# Shaping a nanobody against an insect lysozyme

The target is a lysozyme from Sternorrhyncha, and the sequence used here may cover just one domain.

Target sequence: MMRDPSGQRFLTCAAAAVLLLIASWSSTTTTAGRYVSNLNGNCIRCLCYASTLCNMTVGCLRGYCGPYYLYRDYWREAGQLVLPDDDPDRDQAFVDCALNVECAQKVVENYMVKWGRDCNKDGVTDCDDYARIHFNGREDCSAIENTNFWRRYETCRPVNNRGKFN

Starting nanobody (VHH): QVQLVESGGGSVQAGGSLRLSCAASGSIFSYYDMGWYRQAPGKQRELVAAIYRFGSTEYADFVKGRFTISRDNAKNTVYLQMNSLKPEDTAVYYCKAIRSDFVFGESEEAYWGQGTQVTVSS

Co-folded model of the target and the binder:
């Protein structure tokens, strides 16, 4: 059903008190309601950096494409996102999306919505976990500290909510 | 350090088949892109086939569907099934492992096997 008859619509009538409530609700409802734990802009940028140093000109090499170093099965498992007006069944659709930084970022975000989990068992799903999943693929949470990917990730590593509020 | 050991080479008549194996040890095999190369006397070493970490493959144009590369990560082994062999396929065949996560400006971490001779007689 299309309407949200929630109190938000009817609660916005009062001037000063409503503004305070809207500000308070905005900060909590928009973030918490669509919770993808700690998958923020800094994390996404660090996955890019870890993958290719965020090199926007990398093209395709050895079956990996674009600044996030995506491969076709990764893209397929993330929902086969495509550029506007493109067709996911077109053979080149993967490449064109992977080479476009905005499309590729959405692929990574969708992948982590579907497959993100607490890989290092520290009680939080955060960017350290997304880095492991991005490198290993959806089914492998193995530690990756001996990889060039992890070394680059650590150079970038975001100070996420967990580290920020210890 | 990765060590690669090829096997399965030998002599065969034209039209025959061979299956090469390359067993890897010393590191996490699933982090590597794998390839088969060959070198005939007096020629440069050339790519025959590659299989990337997540299973996609590439073949040299001269292969034309005659060879199939595969990998078994549980056995740390990459294979090259070679069918419809021709005398011009005679060469030493080498296995190569390359870290899948190197990028521009970093030294490529790559390892080679010792090679296995394939000889195809007319």
């Amino acid at each position: 059903m299309m309407r949200d008859p929630s109190g938000q619509r009817f609660l916005t009538c009062a001037a000063a008190a409503v503004l305070l409530l809207i500000a308070s609700w905005s900060s909590t409802t928009t973030t918490a309601g669509r919770y993808v734990s700690n998958l923020n802009g800094n994390c996404i940028r660090c996955l890019c950096y870890a993958s290719t140093l965020c090199n926007m000109t990398v093209g395709c090499l050895r079956g990996y494409c674009g600044p996030y170093y995506l491969y076709r099965d990764y893209w397929r498992e993330a929902g086969q996102l495509v550029l506007p007006d493109d067709d996911p069944d077109r053979d080149q659709a993967f490449v064109d999306c992977a080479l476009n930084v905005e499309c590729a970022q959405k692929v990574v975000e969708n992948y982590m919505v579907k497959w993100g989990r607490d890989c290092n068992k520290d009680g939080v799903t955060d960017c350290d976990d997304y880095a492991r999943i991005h490198f290993n693929g959806r089914e492998d949470c193995s530690a990756i500290e001996n990889t060039n990917f992890w070394r680059r990730y650590e150079t970038c590593r975001p100070v996420n909510n967990r580290g920020k509020f210890n | 350090q990765v060590q690669l050991v090829e096997s399965g080479g030998g002599s065969v008549q034209a039209g025959g088949s061979l299956r090469l194996s390359c067993a890897a040890s010393g590191s996490i095999f699933s982090y590597y892109d794998m390839g088969w190369y060959r070198q005939a006397p007096g020629k440069q070493r050339e790519l025959v086939a590659a299989i990337y970490r997540f299973g996609s493959t590439e073949y040299a144009d001269f292969v034309k569907g005659r060879f199939t590369i595969s990998r078994d990560n549980a056995k740390n082994t990459v294979y090259l099934q070679m069918n419809s062999l021709k005398p011009e396929d005679t060469a030493v065949y080498y296995c190569k492992a390359i870290r899948s996560d190197f990028v521009f400006g970093e030294s490529e971490e790559a390892y080679w096997g010792q090679g296995t001779q394939v000889t195809v007689s007319s």

The site combines target loops carrying Leu53, Arg62, Tyr64, Tyr69 and Tyr71 with helices carrying Thr52, Phe135, Asn136, Asn148, Phe149 and Arg152. All three binding loops of the nanobody, CDR1 to CDR3, reach it. Numbering runs sequentially along each chain and follows no antibody scheme.

All structures and outcomes here are computed, and none is confirmed by experiment. Each trial mutates the best design so far and is compared with it.

## CDR2 and the neighbouring binder loops

Trial 1 makes Tyr52Ile in CDR2, where the tyrosine rests against target Arg62. The predicted effect is strongly positive, and the mutation is kept. Isoleucine touches target Tyr64 and Tyr71 as well as Arg62, suggesting that a compact, branched hydrophobic side chain fits better beside these rings.

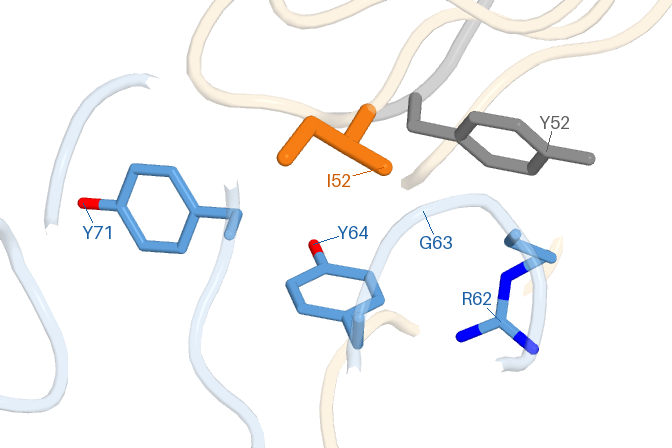
Tyr52Ile near target Arg62, Tyr64 and Tyr71, with the old side chain gray, the new one orange and target residues blue. The close-ups each come from a single predicted structure, whose polar contacts are dashed; the text counts only contacts that most of the models share.

Trial 2 combines Asp33Leu, Ser56Val and Asp101Tyr, one in each CDR. Binder Asp33 forms a salt bridge with target Arg62 and a hydrogen bond with target Tyr64. Binder Ser56 bonds to target Asp73, and binder Asp101 to the backbone of target Asn148 and Phe149. The variant ranks far worse and cannot be placed reliably on the target. Removing so much polar chemistry is a plausible cause, though no single mutation can be blamed.

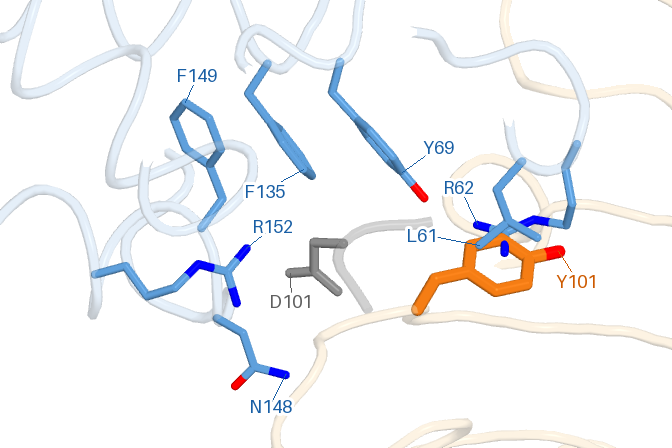
Asp101Tyr, overlaid on the earlier pose, near target Phe135, Asn148, Phe149 and Arg152.

Trial 3 tests Glu58Leu, Asp101His and Phe102Asp. Binder Glu58 in CDR2 and Phe102 in CDR3 only graze the target around Arg62, while the aspartate at 101 holds the target backbone. Computed binding goes down. The leucine meets target Arg62, the histidine lies against target Tyr64, Tyr69 and Phe135, and the new aspartate takes over the bond to target Asn148. This rearrangement may be an incomplete substitute for the original bonds.

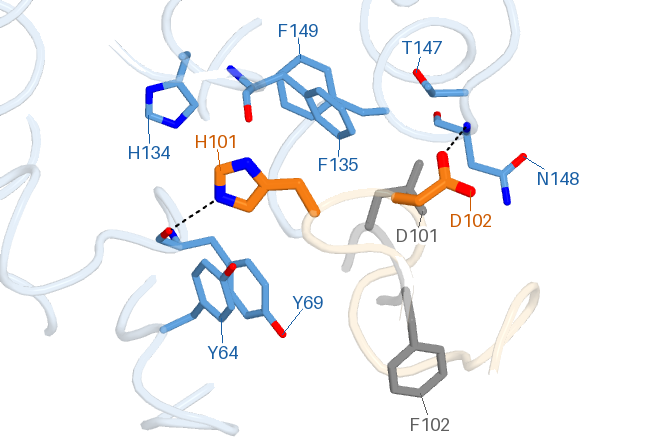
Asp101His and Phe102Asp among target Tyr64, Tyr69, Phe135 and Asn148.

Trial 4 brings Asp33Glu, Phe54Leu and Arg99Tyr. Binder Asp33 pairs with target Arg62, binder Phe54 in CDR2 leans on target Tyr71 and Asn136, and binder Arg99 in CDR3 makes only glancing contact. The set is predicted to be very harmful. With no dependable pose, contacts cannot show which mutation is responsible.

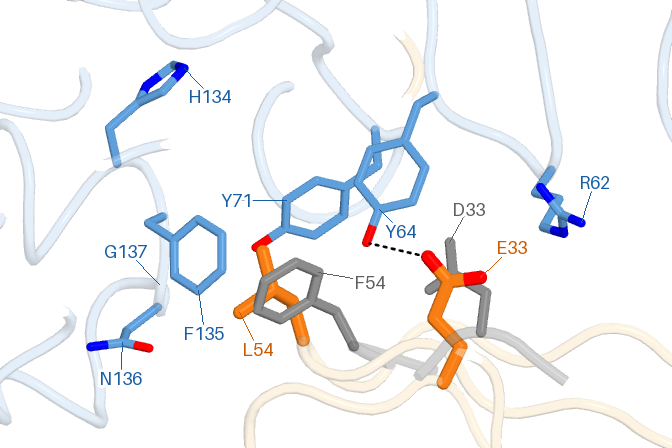
Phe54Leu and Asp33Glu with target Arg62, Tyr64, Tyr71 and Asn136.

Trial 5 makes Phe54Glu alone, replacing the ring beside target Tyr71 and Asn136. It ranks far worse. Glutamate still touches target Tyr71 but leaves Asn136 and sits near target Asp73, so repulsion between like charges probably adds to the lost packing.

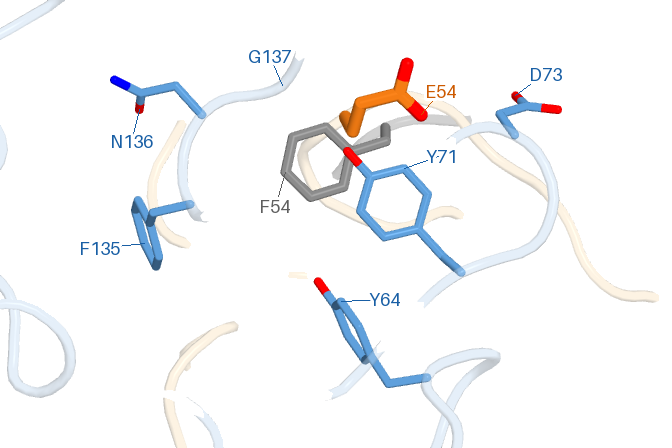
Phe54Glu near target Tyr71, Asp73 and Asn136.

Trial 6 joins Ile52Met, Arg53Thr and Val103Glu. The isoleucine sits among target Arg62, Tyr64 and Tyr71, the arginine lies on target Phe135 and bonds to its backbone, and the valine in CDR3 contacts target Leu53 and Arg152. Computed binding drops sharply, and no reliable arrangement emerges. Any of these altered contacts could contribute.

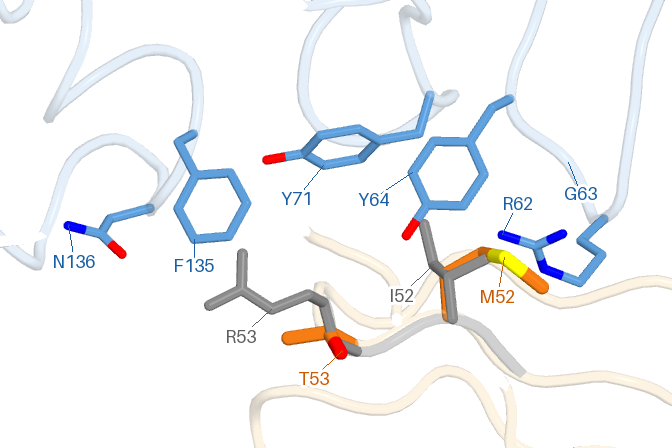
Ile52Met and Arg53Thr, overlaid on the earlier pose, near target Arg62, Tyr64, Tyr71 and Phe135.

## CDR1 opposite target Arg62 and Tyr64

The best design so far still carries only Tyr52Ile. Trial 7 adds Asp33Ser, changing the partner of target Arg62 and Tyr64. The predicted effect is strongly negative, and the nanobody's placement becomes uncertain. Serine is polar, but being shorter and uncharged, it probably cannot reproduce the aspartate's bonds.

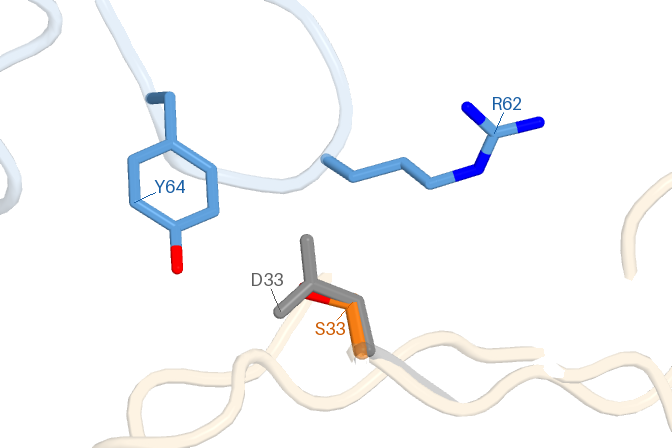
Asp33Ser beside target Arg62 and Tyr64.

Trial 8 replaces the same aspartate with a large ring, Asp33Tyr. This ranks far worse. Tyrosine lies against target Arg62 without the salt bridge or the bond to target Tyr64, and binder Ile52 loses touch with that arginine. Since both smaller and larger replacements do poorly, the position seems to favor aspartate's particular reach and bonding.

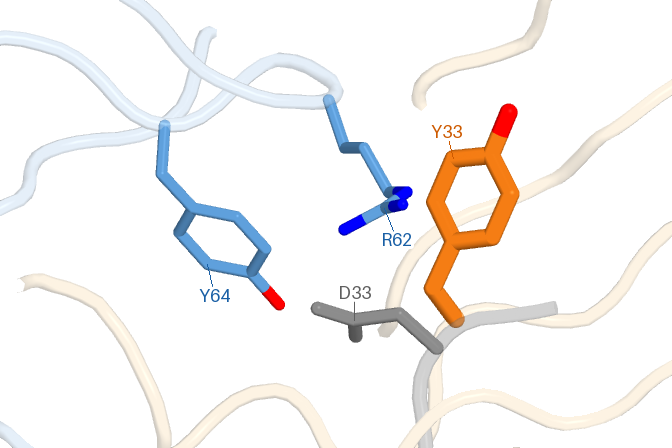
Asp33Tyr beside target Arg62 and Tyr64.

## CDR2 along target Phe135 and Asn136

Trial 9, Phe54Tyr, adds a hydroxyl to the ring touching target Tyr71 and Asn136. The ranking stays about the same, and the mutation is not adopted. Tyrosine keeps those contacts, reaches target Tyr64 and Phe135, and bonds to the latter's backbone. A new hydrogen bond may only repay the cost of taking its partners out of water.

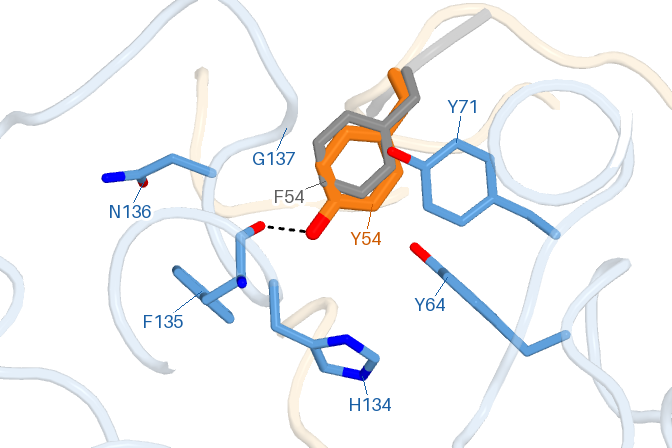
Phe54Tyr among target Tyr64, Tyr71, Phe135 and Asn136.

Trial 10 makes Arg53Ile, where arginine both covers target Phe135 and bonds to its backbone. It is predicted to be very harmful and yields no trustworthy pose. An isoleucine side chain cannot donate a hydrogen bond, so arginine's polar tip, its length or both likely matter.

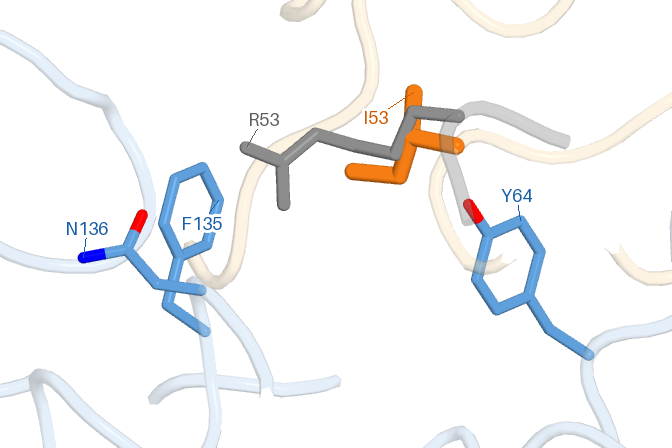
Arg53Ile, overlaid on the earlier pose, near target Tyr64, Phe135 and Asn136.

Trial 11 swaps the ring beside target Tyr71 and Asn136 for a positive side chain, Phe54Arg. Computed binding hardly moves, so phenylalanine stays. Arginine preserves the packing and adds hydrogen bonds to target Tyr71 and the Asn136 backbone. Spanning these residues without a negative charge appears to matter more than being aromatic.

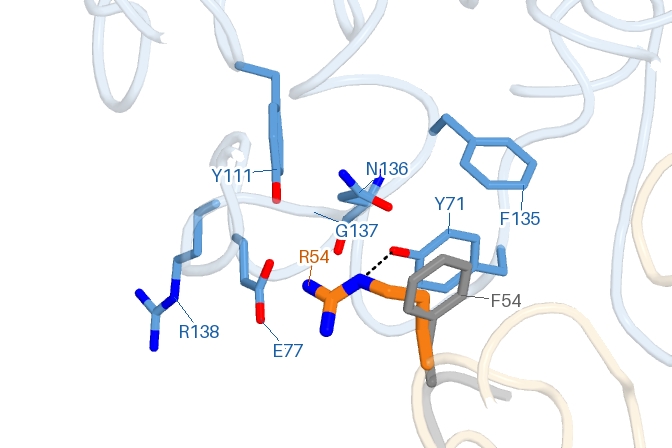
Phe54Arg near target Tyr71, Phe135 and Asn136.

## CDR3 between the target's loops and helices

Trial 12 makes Ile98Tyr at a residue resting on target Arg62. The mutation is predicted to be harmless but offers no clear gain and is left behind. Tyrosine only brushes that arginine, and binder Asp33 loses its salt bridge, while binder Glu58 gains contact with the arginine. These changes may offset each other, and they suggest that the salt bridge is only part of the aspartate's value.

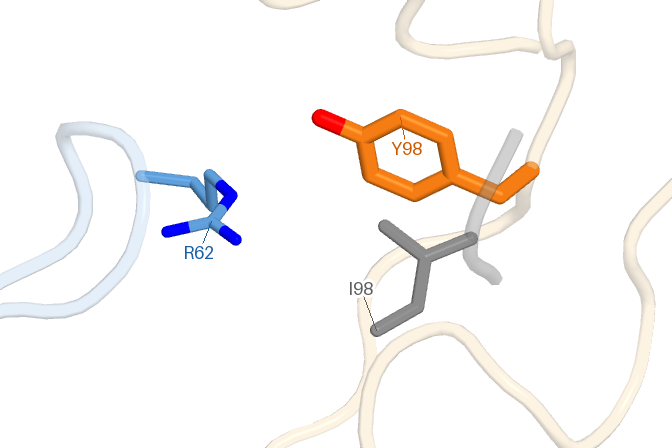
Ile98Tyr beside target Arg62.

Trial 13 makes Phe104Pro at a residue with no consistent target contact. Computed binding goes up, making this the best design so far. Proline settles against target Val58 and Leu61, and binder Val103 reaches target Tyr69. Besides supplying hydrophobic surface, proline restricts the backbone and may hold CDR3 in a suitable shape.

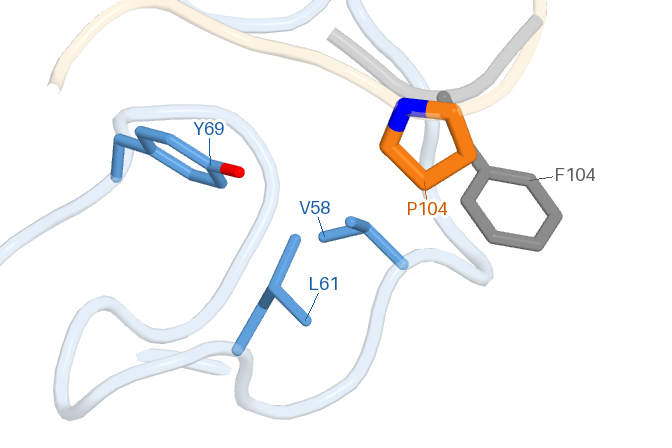
Phe104Pro near target Val58, Leu61 and Tyr69.

Trial 14 combines Ser100Thr, Phe102Gly and Ala110Glu. The serine's backbone bonds to target Arg62, the phenylalanine touches target Leu61 and bonds through its backbone to target Tyr69, and the alanine has no lasting contact. The variant ranks better, and all three mutations carry forward. The glycine backbone bonds to target Arg152, while binder Asp101 gains contact with target Thr147 and now pairs backbone to backbone with target Phe149. The threonine merely skims the target, and the glutamate finds no steady partner. Glycine's flexibility may let the loop reseat, but its contribution is not isolated.

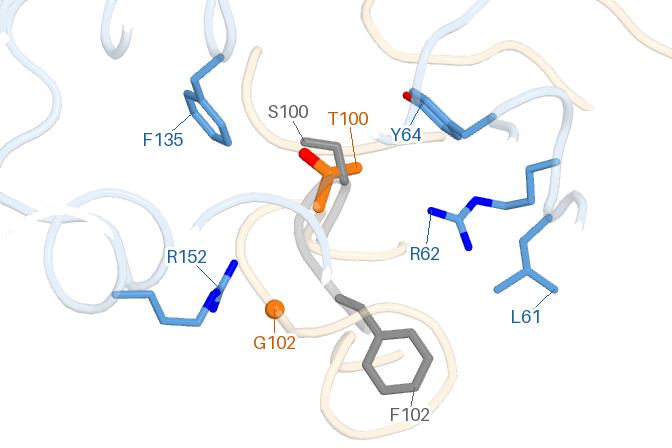
Ser100Thr and Phe102Gly among target Leu61, Arg62, Phe135 and Arg152.

## CDR3 together with CDR1 and CDR2

Trial 15 tests Phe54Asn, Ile98Trp and Val103Asp. The phenylalanine now touches target Tyr64, Tyr71 and Asn136, the isoleucine target Arg62, and the valine target Leu53 and Arg152. The predicted effect is strongly negative. Asparagine retains only target Tyr71, tryptophan stays on target Arg62, and aspartate trades the valine's packing for a salt bridge with target Arg152. The new charge pair apparently cannot make up for the lost nonpolar contact.

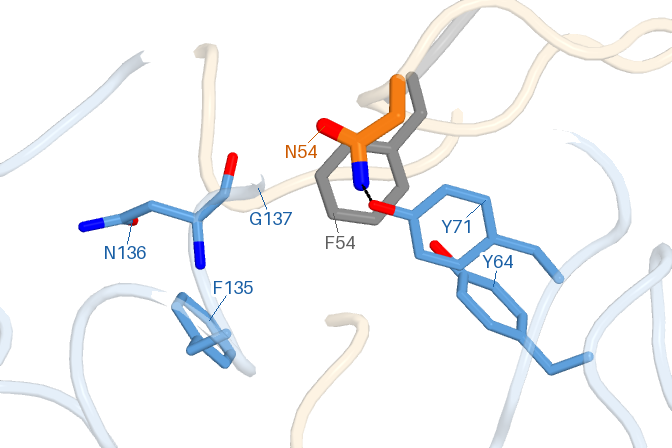
Phe54Asn near target Tyr64, Tyr71 and Asn136.

Trial 16 brings Phe54Leu, Gly102Tyr and Glu108Trp. Besides the same CDR2 ring, this replaces the glycine bonded to target Arg152 and a glutamate that pairs with target Arg62 and bonds to target Tyr69. Computed binding falls steeply. The nanobody shifts, leucine touches only target Tyr71, and neither new aromatic residue finds a stable contact. Lost bonds and added bulk in CDR3 could both contribute.

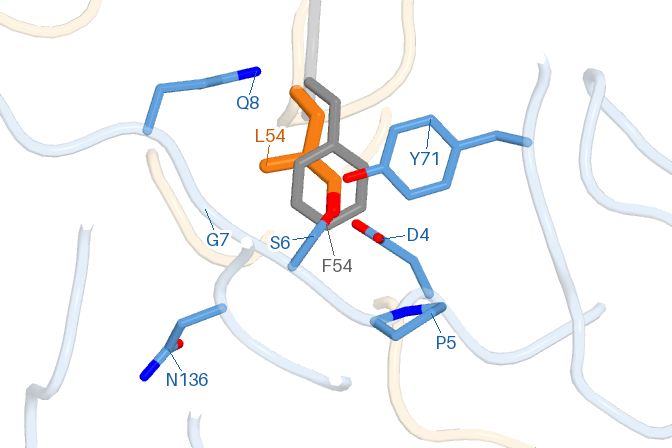
Phe54Leu with target Tyr71, Asn136 and the stretch from Asp4 to Gln8.

Trial 17 makes Tyr31Gly, Asp101Glu and Val103Ala. The CDR1 tyrosine lies on target Phe135 and Thr147 and bonds to target Asn146. The aspartate holds target Asn148 and Phe149, and the valine meets target Leu53 and Arg152. The variant ranks far worse. Glycine loses the tyrosine's contacts and glutamate loses the bond to target Phe149, whereas alanine keeps the valine's partners. The missing ring is a plausible cause, though it is not tested separately.

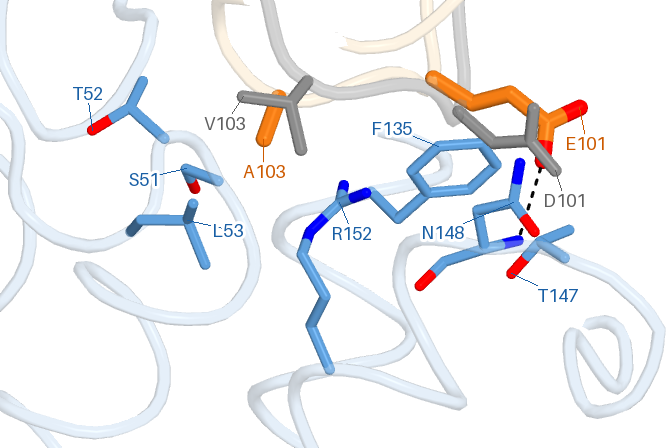
Asp101Glu and Val103Ala among target Leu53, Phe135, Asn148 and Arg152.

Trial 18 combines Phe54Tyr, Ile98Glu and Arg99Leu. The phenylalanine sits by target Tyr71 and its neighbours, the isoleucine rests on target Arg62, and the arginine grazes target Asn146. The set is predicted to be very harmful. Tyrosine bonds to the target backbone from Phe135 to Gly137 and glutamate pairs with target Arg62, but the pose moves and binder Tyr31 leaves its former partners. Phe54Tyr alone is neutral in an earlier design, which points tentatively to the CDR3 mutations.

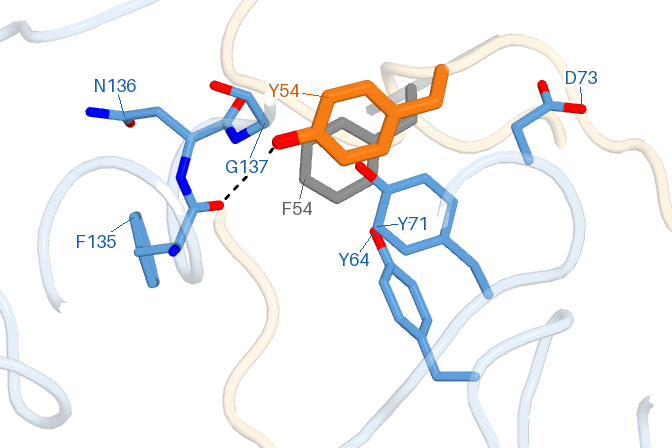
Phe54Tyr near target Tyr71, Phe135, Asn136 and Gly137.

## The whole interface

The best design overall comes from trial 14 and carries Tyr52Ile, Ser100Thr, Phe102Gly, Phe104Pro and Ala110Glu. It ranks far better than the start, and its interface is predicted with confidence.

Final sequence: QVQLVESGGGSVQAGGSLRLSCAASGSIFSYYDMGWYRQAPGKQRELVAAIIRFGSTEYADFVKGRFTISRDNAKNTVYLQMNSLKPEDTAVYYCKAIRTDGVPGESEEEYWGQGTQVTVSS

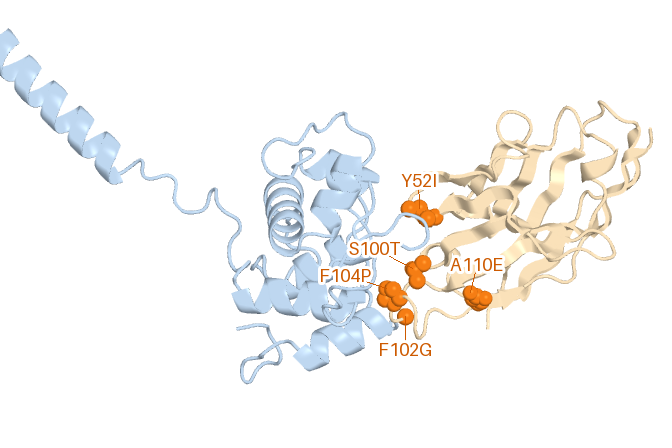
The final complex, with the target pale blue, the binder pale orange and side chains that differ from the start as orange spheres.

The predictions favor a binder with aspartate at 33 facing target Arg62 and Tyr64, compact isoleucine at 52 against target Tyr64 and Tyr71, and arginine at 53 reaching target Phe135. Binder position 54 accepts phenylalanine, tyrosine or arginine, each spanning target Tyr71 and Asn136. Proline is favored at 104, where it finally rests on target Thr52 and Tyr69.

With less certainty, since the evidence comes from combined mutations, the predictions also favor binder Tyr31 on target Phe135, binder Asp101 and Gly102 along the target helix from Asn148 to Arg152, a small hydrophobic valine at 103 on target Leu53, and binder Glu108 by target Arg62. They disfavor a negative charge at binder position 54, replacing binder Asp33 or Arg53, and giving up established packing for an extra salt bridge.